The target was a bacterial GatB/YqeY domain-containing protein. Its site was a mostly helical surface, where a few hydrophobic side chains lay among arginines and other polar residues.

Target sequence: MSIKSELRSELVDAMKSGDRRRRDAIRSVEAEVQTRRTAPGFSGTGEDDAFYQQVIGGYVKKMRKASSEYADLGERGKEMSEKLAFEAEYLSRWLPARLDEEQSRRLVAETVALLGVEGQPQAQGRVMGHIMAAHRQQVDGGLISRLVSEELAAP

Starting sequence of the 82-residue minibinder: SEEEDPSTPGGRAKAERRKMRLLEEDLADSRKPLAVKLRALLYAIRKYPPGSKEWIEKVRANLRKIAIALAQVADIVAILLN

All structures and binding effects described here were computed, and none was measured.

In the starting model, binder helix 1 laid K19, L22 and L23 along the target's M15 to G18, while D26 and D29 paired with target arginines. Helix 2 ran from R64, at target T38, through I68, Q72, D75 and I76 to I79, at target V12, M15 and K16. Each variant was built on the best design so far, the parent, and compared with it.

P33E replaced a helix 1 proline that had no steady contact with the target. The substitution rendered the binder far more potent in predicted binding, and this variant became the parent. E33 found no steady partner either; elsewhere, binder K19 met target S17, while D29 lost its salt bridge to target R20 and R64 its hydrogen bond to target T38. Those shifts hardly explained the gain, though removing a proline may have steadied the helix.

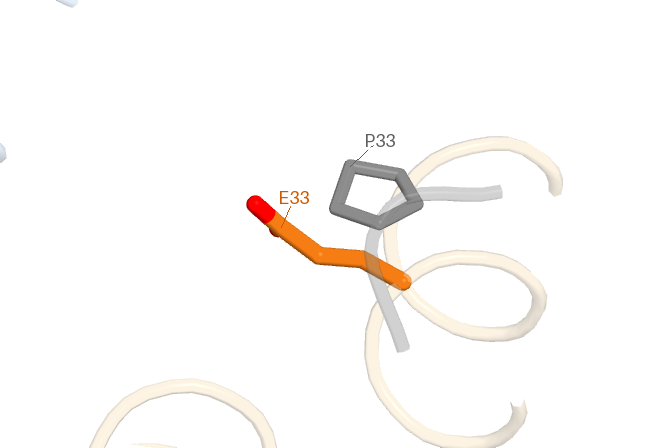
Close-up of P33E, with the old side chain gray and the new one orange; target residues, blue in close-ups, are too distant to be drawn here. Only one of the repeated predictions is pictured each time, with dashes for its possible hydrogen bonds; the text goes by what most predictions agree on, which may be fewer bonds.

I76V shortened a helix 2 side chain that grazed target M15 and R27. The variant was predicted to bind worse and was dropped. Valine still grazed both, but binder R64 came away from target T38. With these neighbors, the extra carbon of isoleucine may have helped seat the helix.

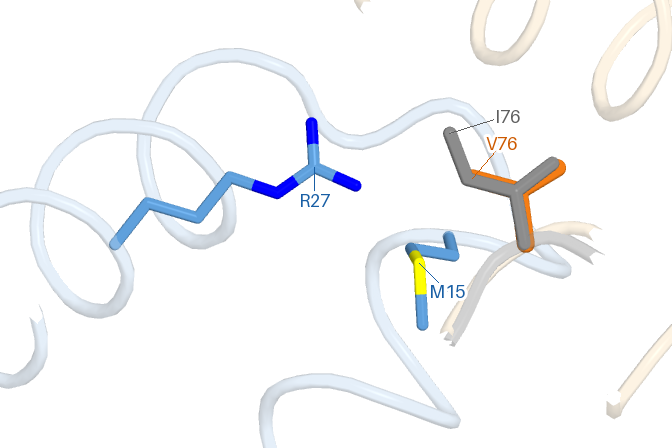
I76V beside target M15 and R27.

R46K exchanged one basic residue for another at a helix 1 position with no lasting target contact. Honestly, the mutant looked like a wash in the prediction, and the parent stayed. Lysine also made no steady contact, as one might expect of a conservative change away from the interface.

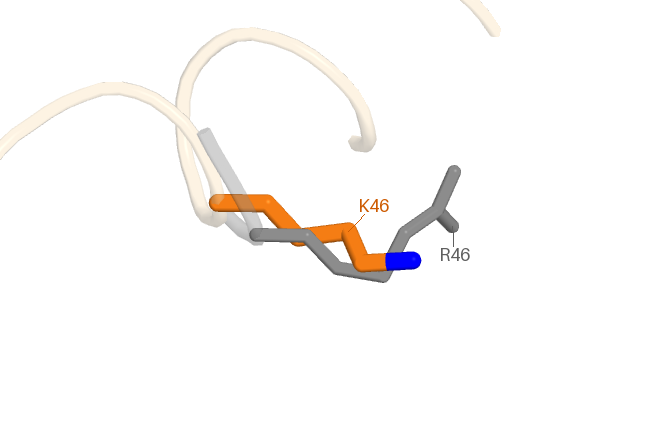
R46K, with no target residue near enough to draw.

R60H altered a helix 2 arginine that had no regular partner on the target. Predicted binding worsened, so R60 was kept. Histidine found no partner either, but binder K19, E25 and R64 lost their respective contacts with target S17, R20 and T38, suggesting an indirect effect.

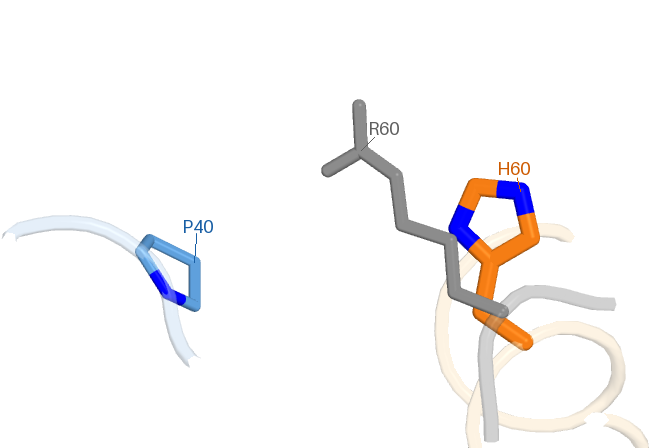
R60H near target P40.

D26A removed a helix 1 carboxylate that lay against target R23 and formed salt bridges with R23 and R27. It left the modelled binder about as potent as before, and the parent was retained. Alanine only brushed target M15 and R23. New contacts, including binder R18 to the backbone of target K16 and binder D29 to target R20, may have compensated, or the original salt bridges may have been worth little once the cost of shedding water was paid.

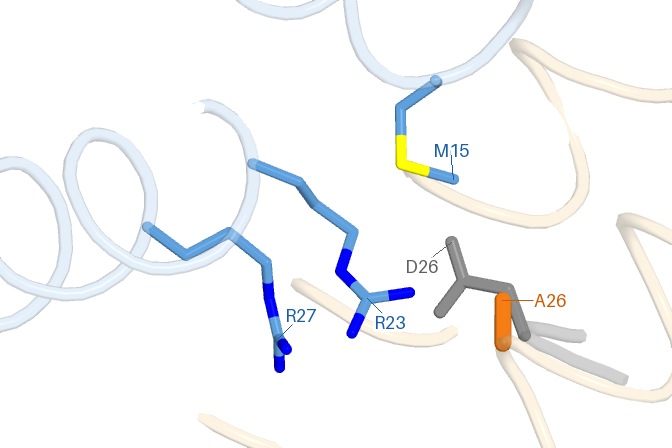
D26A with target M15, R23 and R27.

R64P put proline into helix 2, where arginine rested on target T38. This variant bound far worse in the calculation and was discarded. Proline still touched T38, so the contacts did not account for the loss. Lacking a backbone amide hydrogen, it probably disturbed the helix.

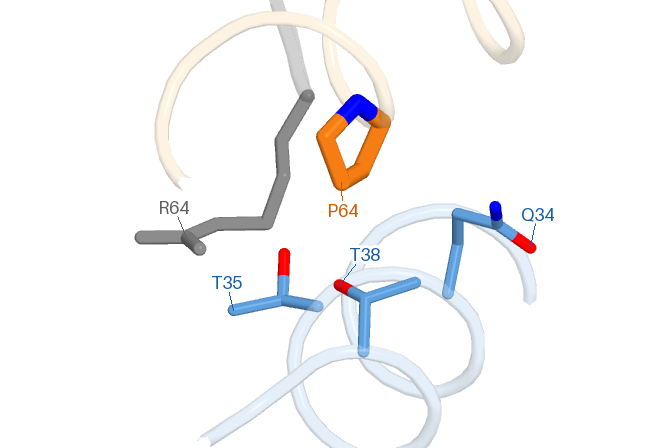
R64P facing target Q34, T35 and T38.

I76A cut the isoleucine that lightly touched target M15 and R27 down to a methyl group. The mutant looked like a large step backward in predicted binding, and I76 stayed. Alanine skimmed only M15, and among other shifts binder D26 stopped packing against target R23. In this parent, the deeper cut cost more than valine had, perhaps because it left space that nothing filled.

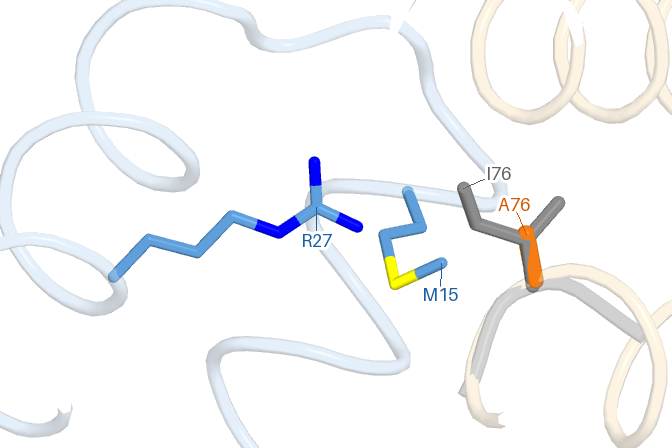
I76A alongside target M15 and R27.

D75E lengthened the helix 2 aspartate that paired with target R8 and leaned on M15. Computed binding worsened sharply, and the substitution was rejected. Glutamate kept the salt bridge but lost M15, so charge alone was apparently insufficient; the shorter side chain likely fitted the spacing better.

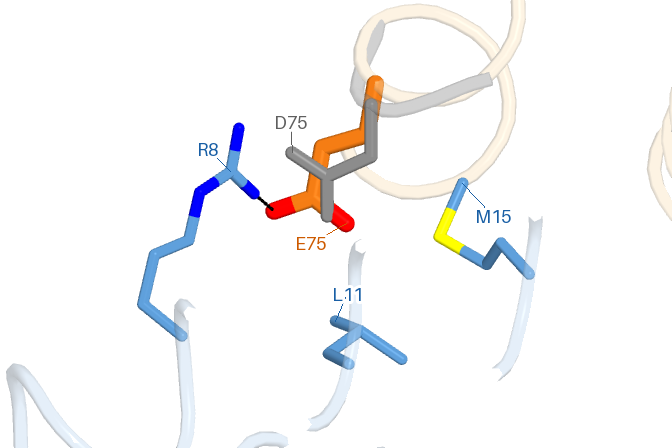
D75E with target R8, L11 and M15.

I68Y placed an aromatic ring on helix 2, where isoleucine sat against target A31 and Q34. It rendered the binder less potent in the prediction and was not kept. Tyrosine touched target E30 and Q34 but not A31, and binder D75 parted from target M15. A compact branched side chain seemed better suited to the surface over that small alanine.

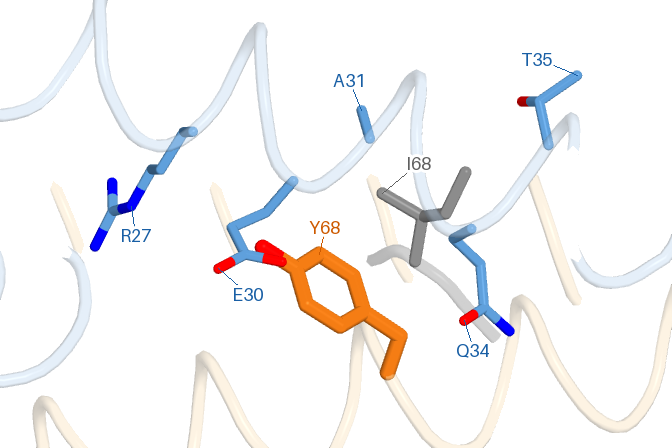
I68Y opposite target R27, E30, A31, Q34 and T35.

R60L put a hydrophobic residue in place of the helix 2 arginine that lacked a steady target contact. The variant was expected to bind worse, and the parent stood. Leucine did not engage the target, and as with histidine, binder K19 lost target S17 and E25 lost target R20. Leucine favors helices, so the missing positive charge was a more plausible shared cause, though no direct contact showed it.

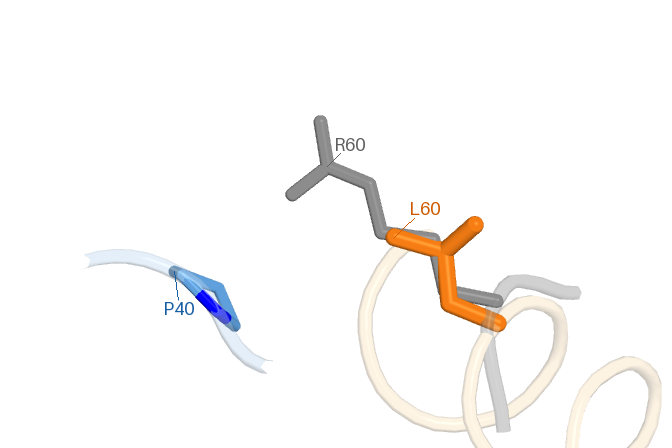
R60L near target P40.

Q72Y enlarged the helix 2 glutamine that lay along target R27. Frankly, the mutant looked like a major setback in the modelling, and it was abandoned. The complex could not be placed reliably, leaving no new contacts to interpret. The rigid ring may have been too bulky for the middle of the interface.

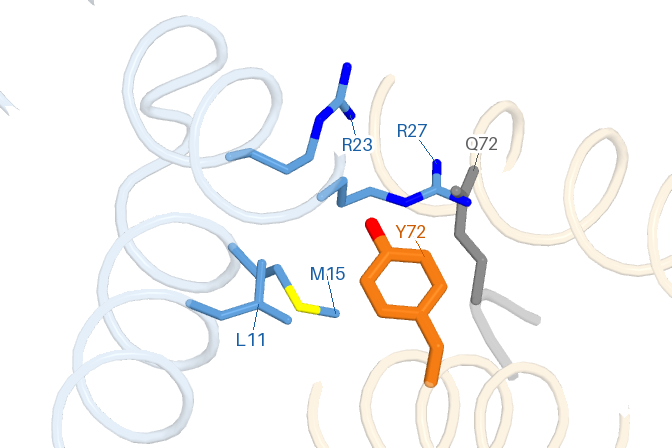
Q72Y with target L11, M15, R23 and R27.

D26F swapped the aspartate bridging target R23 and R27 for phenylalanine. Predicted binding improved, and the variant, carrying E33 and F26, became the parent. The ring packed against target M15, R23 and R27. Contacts elsewhere shifted just as they had with alanine, which brought no gain, so the ring itself was the likely cause. Arginine offers an aliphatic stem and a flat guanidinium face, and both can suit an aromatic neighbor.

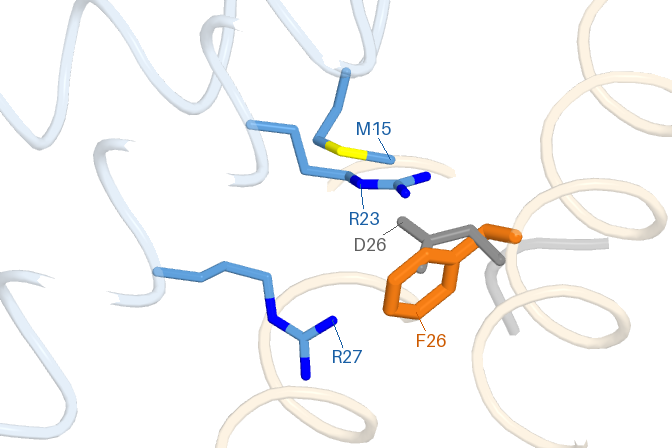
D26F among target M15, R23 and R27.

I76G removed the side chain that, in the new parent, packed against target L11, M15 and R27. It rendered the binder more potent by prediction, and G76 was carried forward. Glycine scarcely reached M15, and binder Q72 lost a hydrogen bond to target R27, but binder I79 settled onto target M15 and K16. Valine and alanine had been tried alongside D26; with F26 now covering M15 and R27, isoleucine may have become dispensable, its removal letting helix 2 settle closer. Glycine was never tried with D26, so that dependence remained an inference.

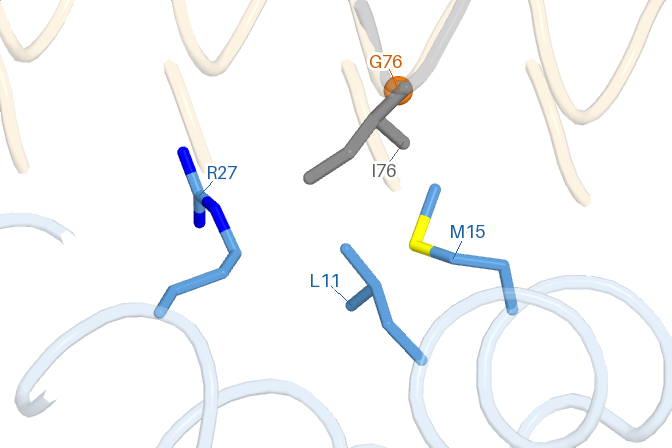
I76G beside target L11, M15 and R27.

R39A truncated a helix 1 arginine with no persistent target contact. The variant was predicted to bind about as well and was not adopted. Alanine likewise stayed off the target, suggesting that this side chain mattered little to the interface.

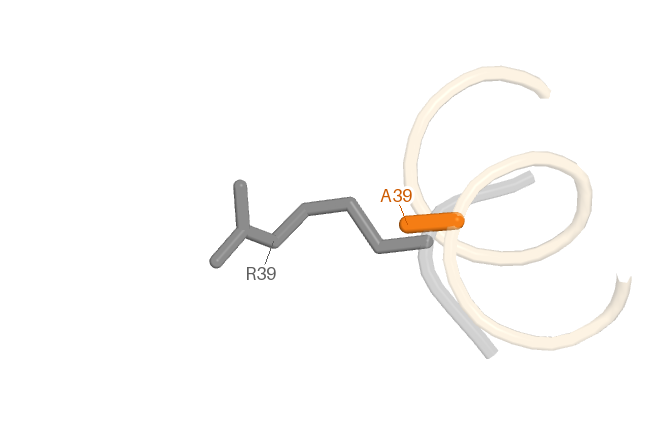
R39A, with no target residue within drawing distance.

F26Y added a hydroxyl to the ring lying on target M15, R23 and R27. In truth, the computed result looked like a draw, so F26 remained. Tyrosine kept M15 and R23 but not R27. The ring apparently supplied what mattered, with no net benefit from the hydroxyl.

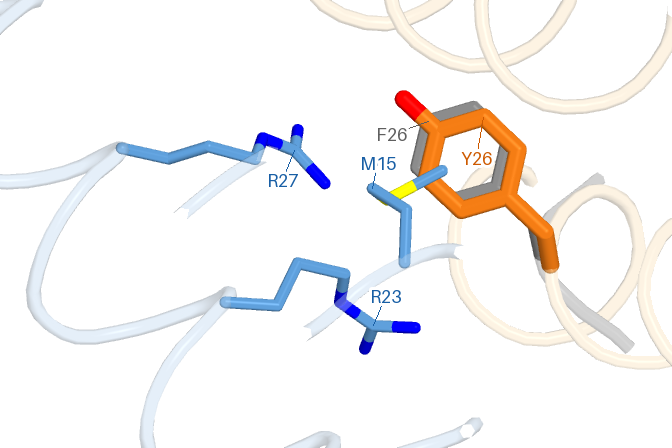
F26Y against target M15, R23 and R27.

L80M changed a leucine near the end of helix 2 that touched target M15. Modelled binding held, and the parent was unchanged. Methionine made the same contact, while binder L22 slipped off target K16. Either hydrophobic side chain seemed adequate here.

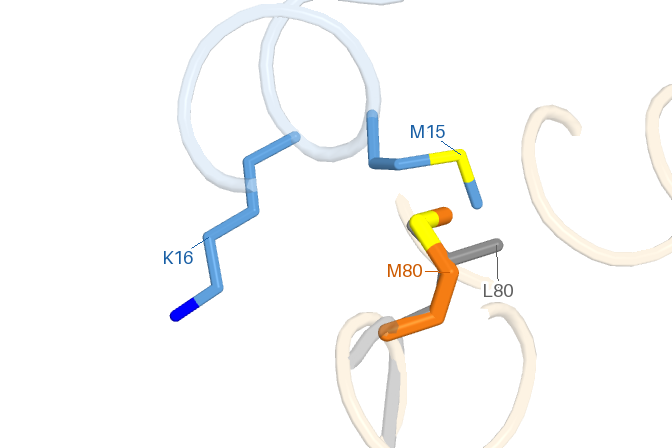
L80M next to target M15 and K16.

The best design overall combined P33E, D26F and I76G. It was predicted to bind far better than the start, with a confidently modelled interface. In that model, binder E33 formed a salt bridge with target R27, although it also lay near the like charge of target D24.

Final sequence: SEEEDPSTPGGRAKAERRKMRLLEEFLADSRKELAVKLRALLYAIRKYPPGSKEWIEKVRANLRKIAIALAQVADGVAILLN

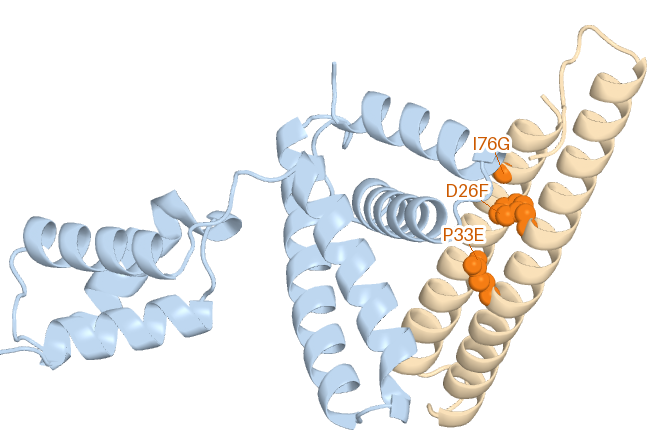
The whole final complex, with the target pale blue, the binder pale orange and the side chains changed from the start as orange spheres.

Taken together, the predictions favored a binder that covered target M15 and its neighbors with nonpolar groups and met the surrounding arginines with acids. On helix 1, that meant an aromatic ring at 26 and glutamate rather than proline at 33, supported by D29 against target R20 and R23, and by R18 and L22 at target K16. On helix 2, it meant R64 at target T38, a compact isoleucine at 68, glutamine at 72 along target R27, a short aspartate at 75 for target R8, and hydrophobic residues at 79 and 80. Position 76 appeared to depend on context: glycine helped alongside F26, whereas valine and alanine hurt alongside D26. The predictions argued against proline at 64, tyrosine at 68 or 72, glutamate at 75, and histidine or leucine in place of R60, even though that arginine made no steady contact with the target.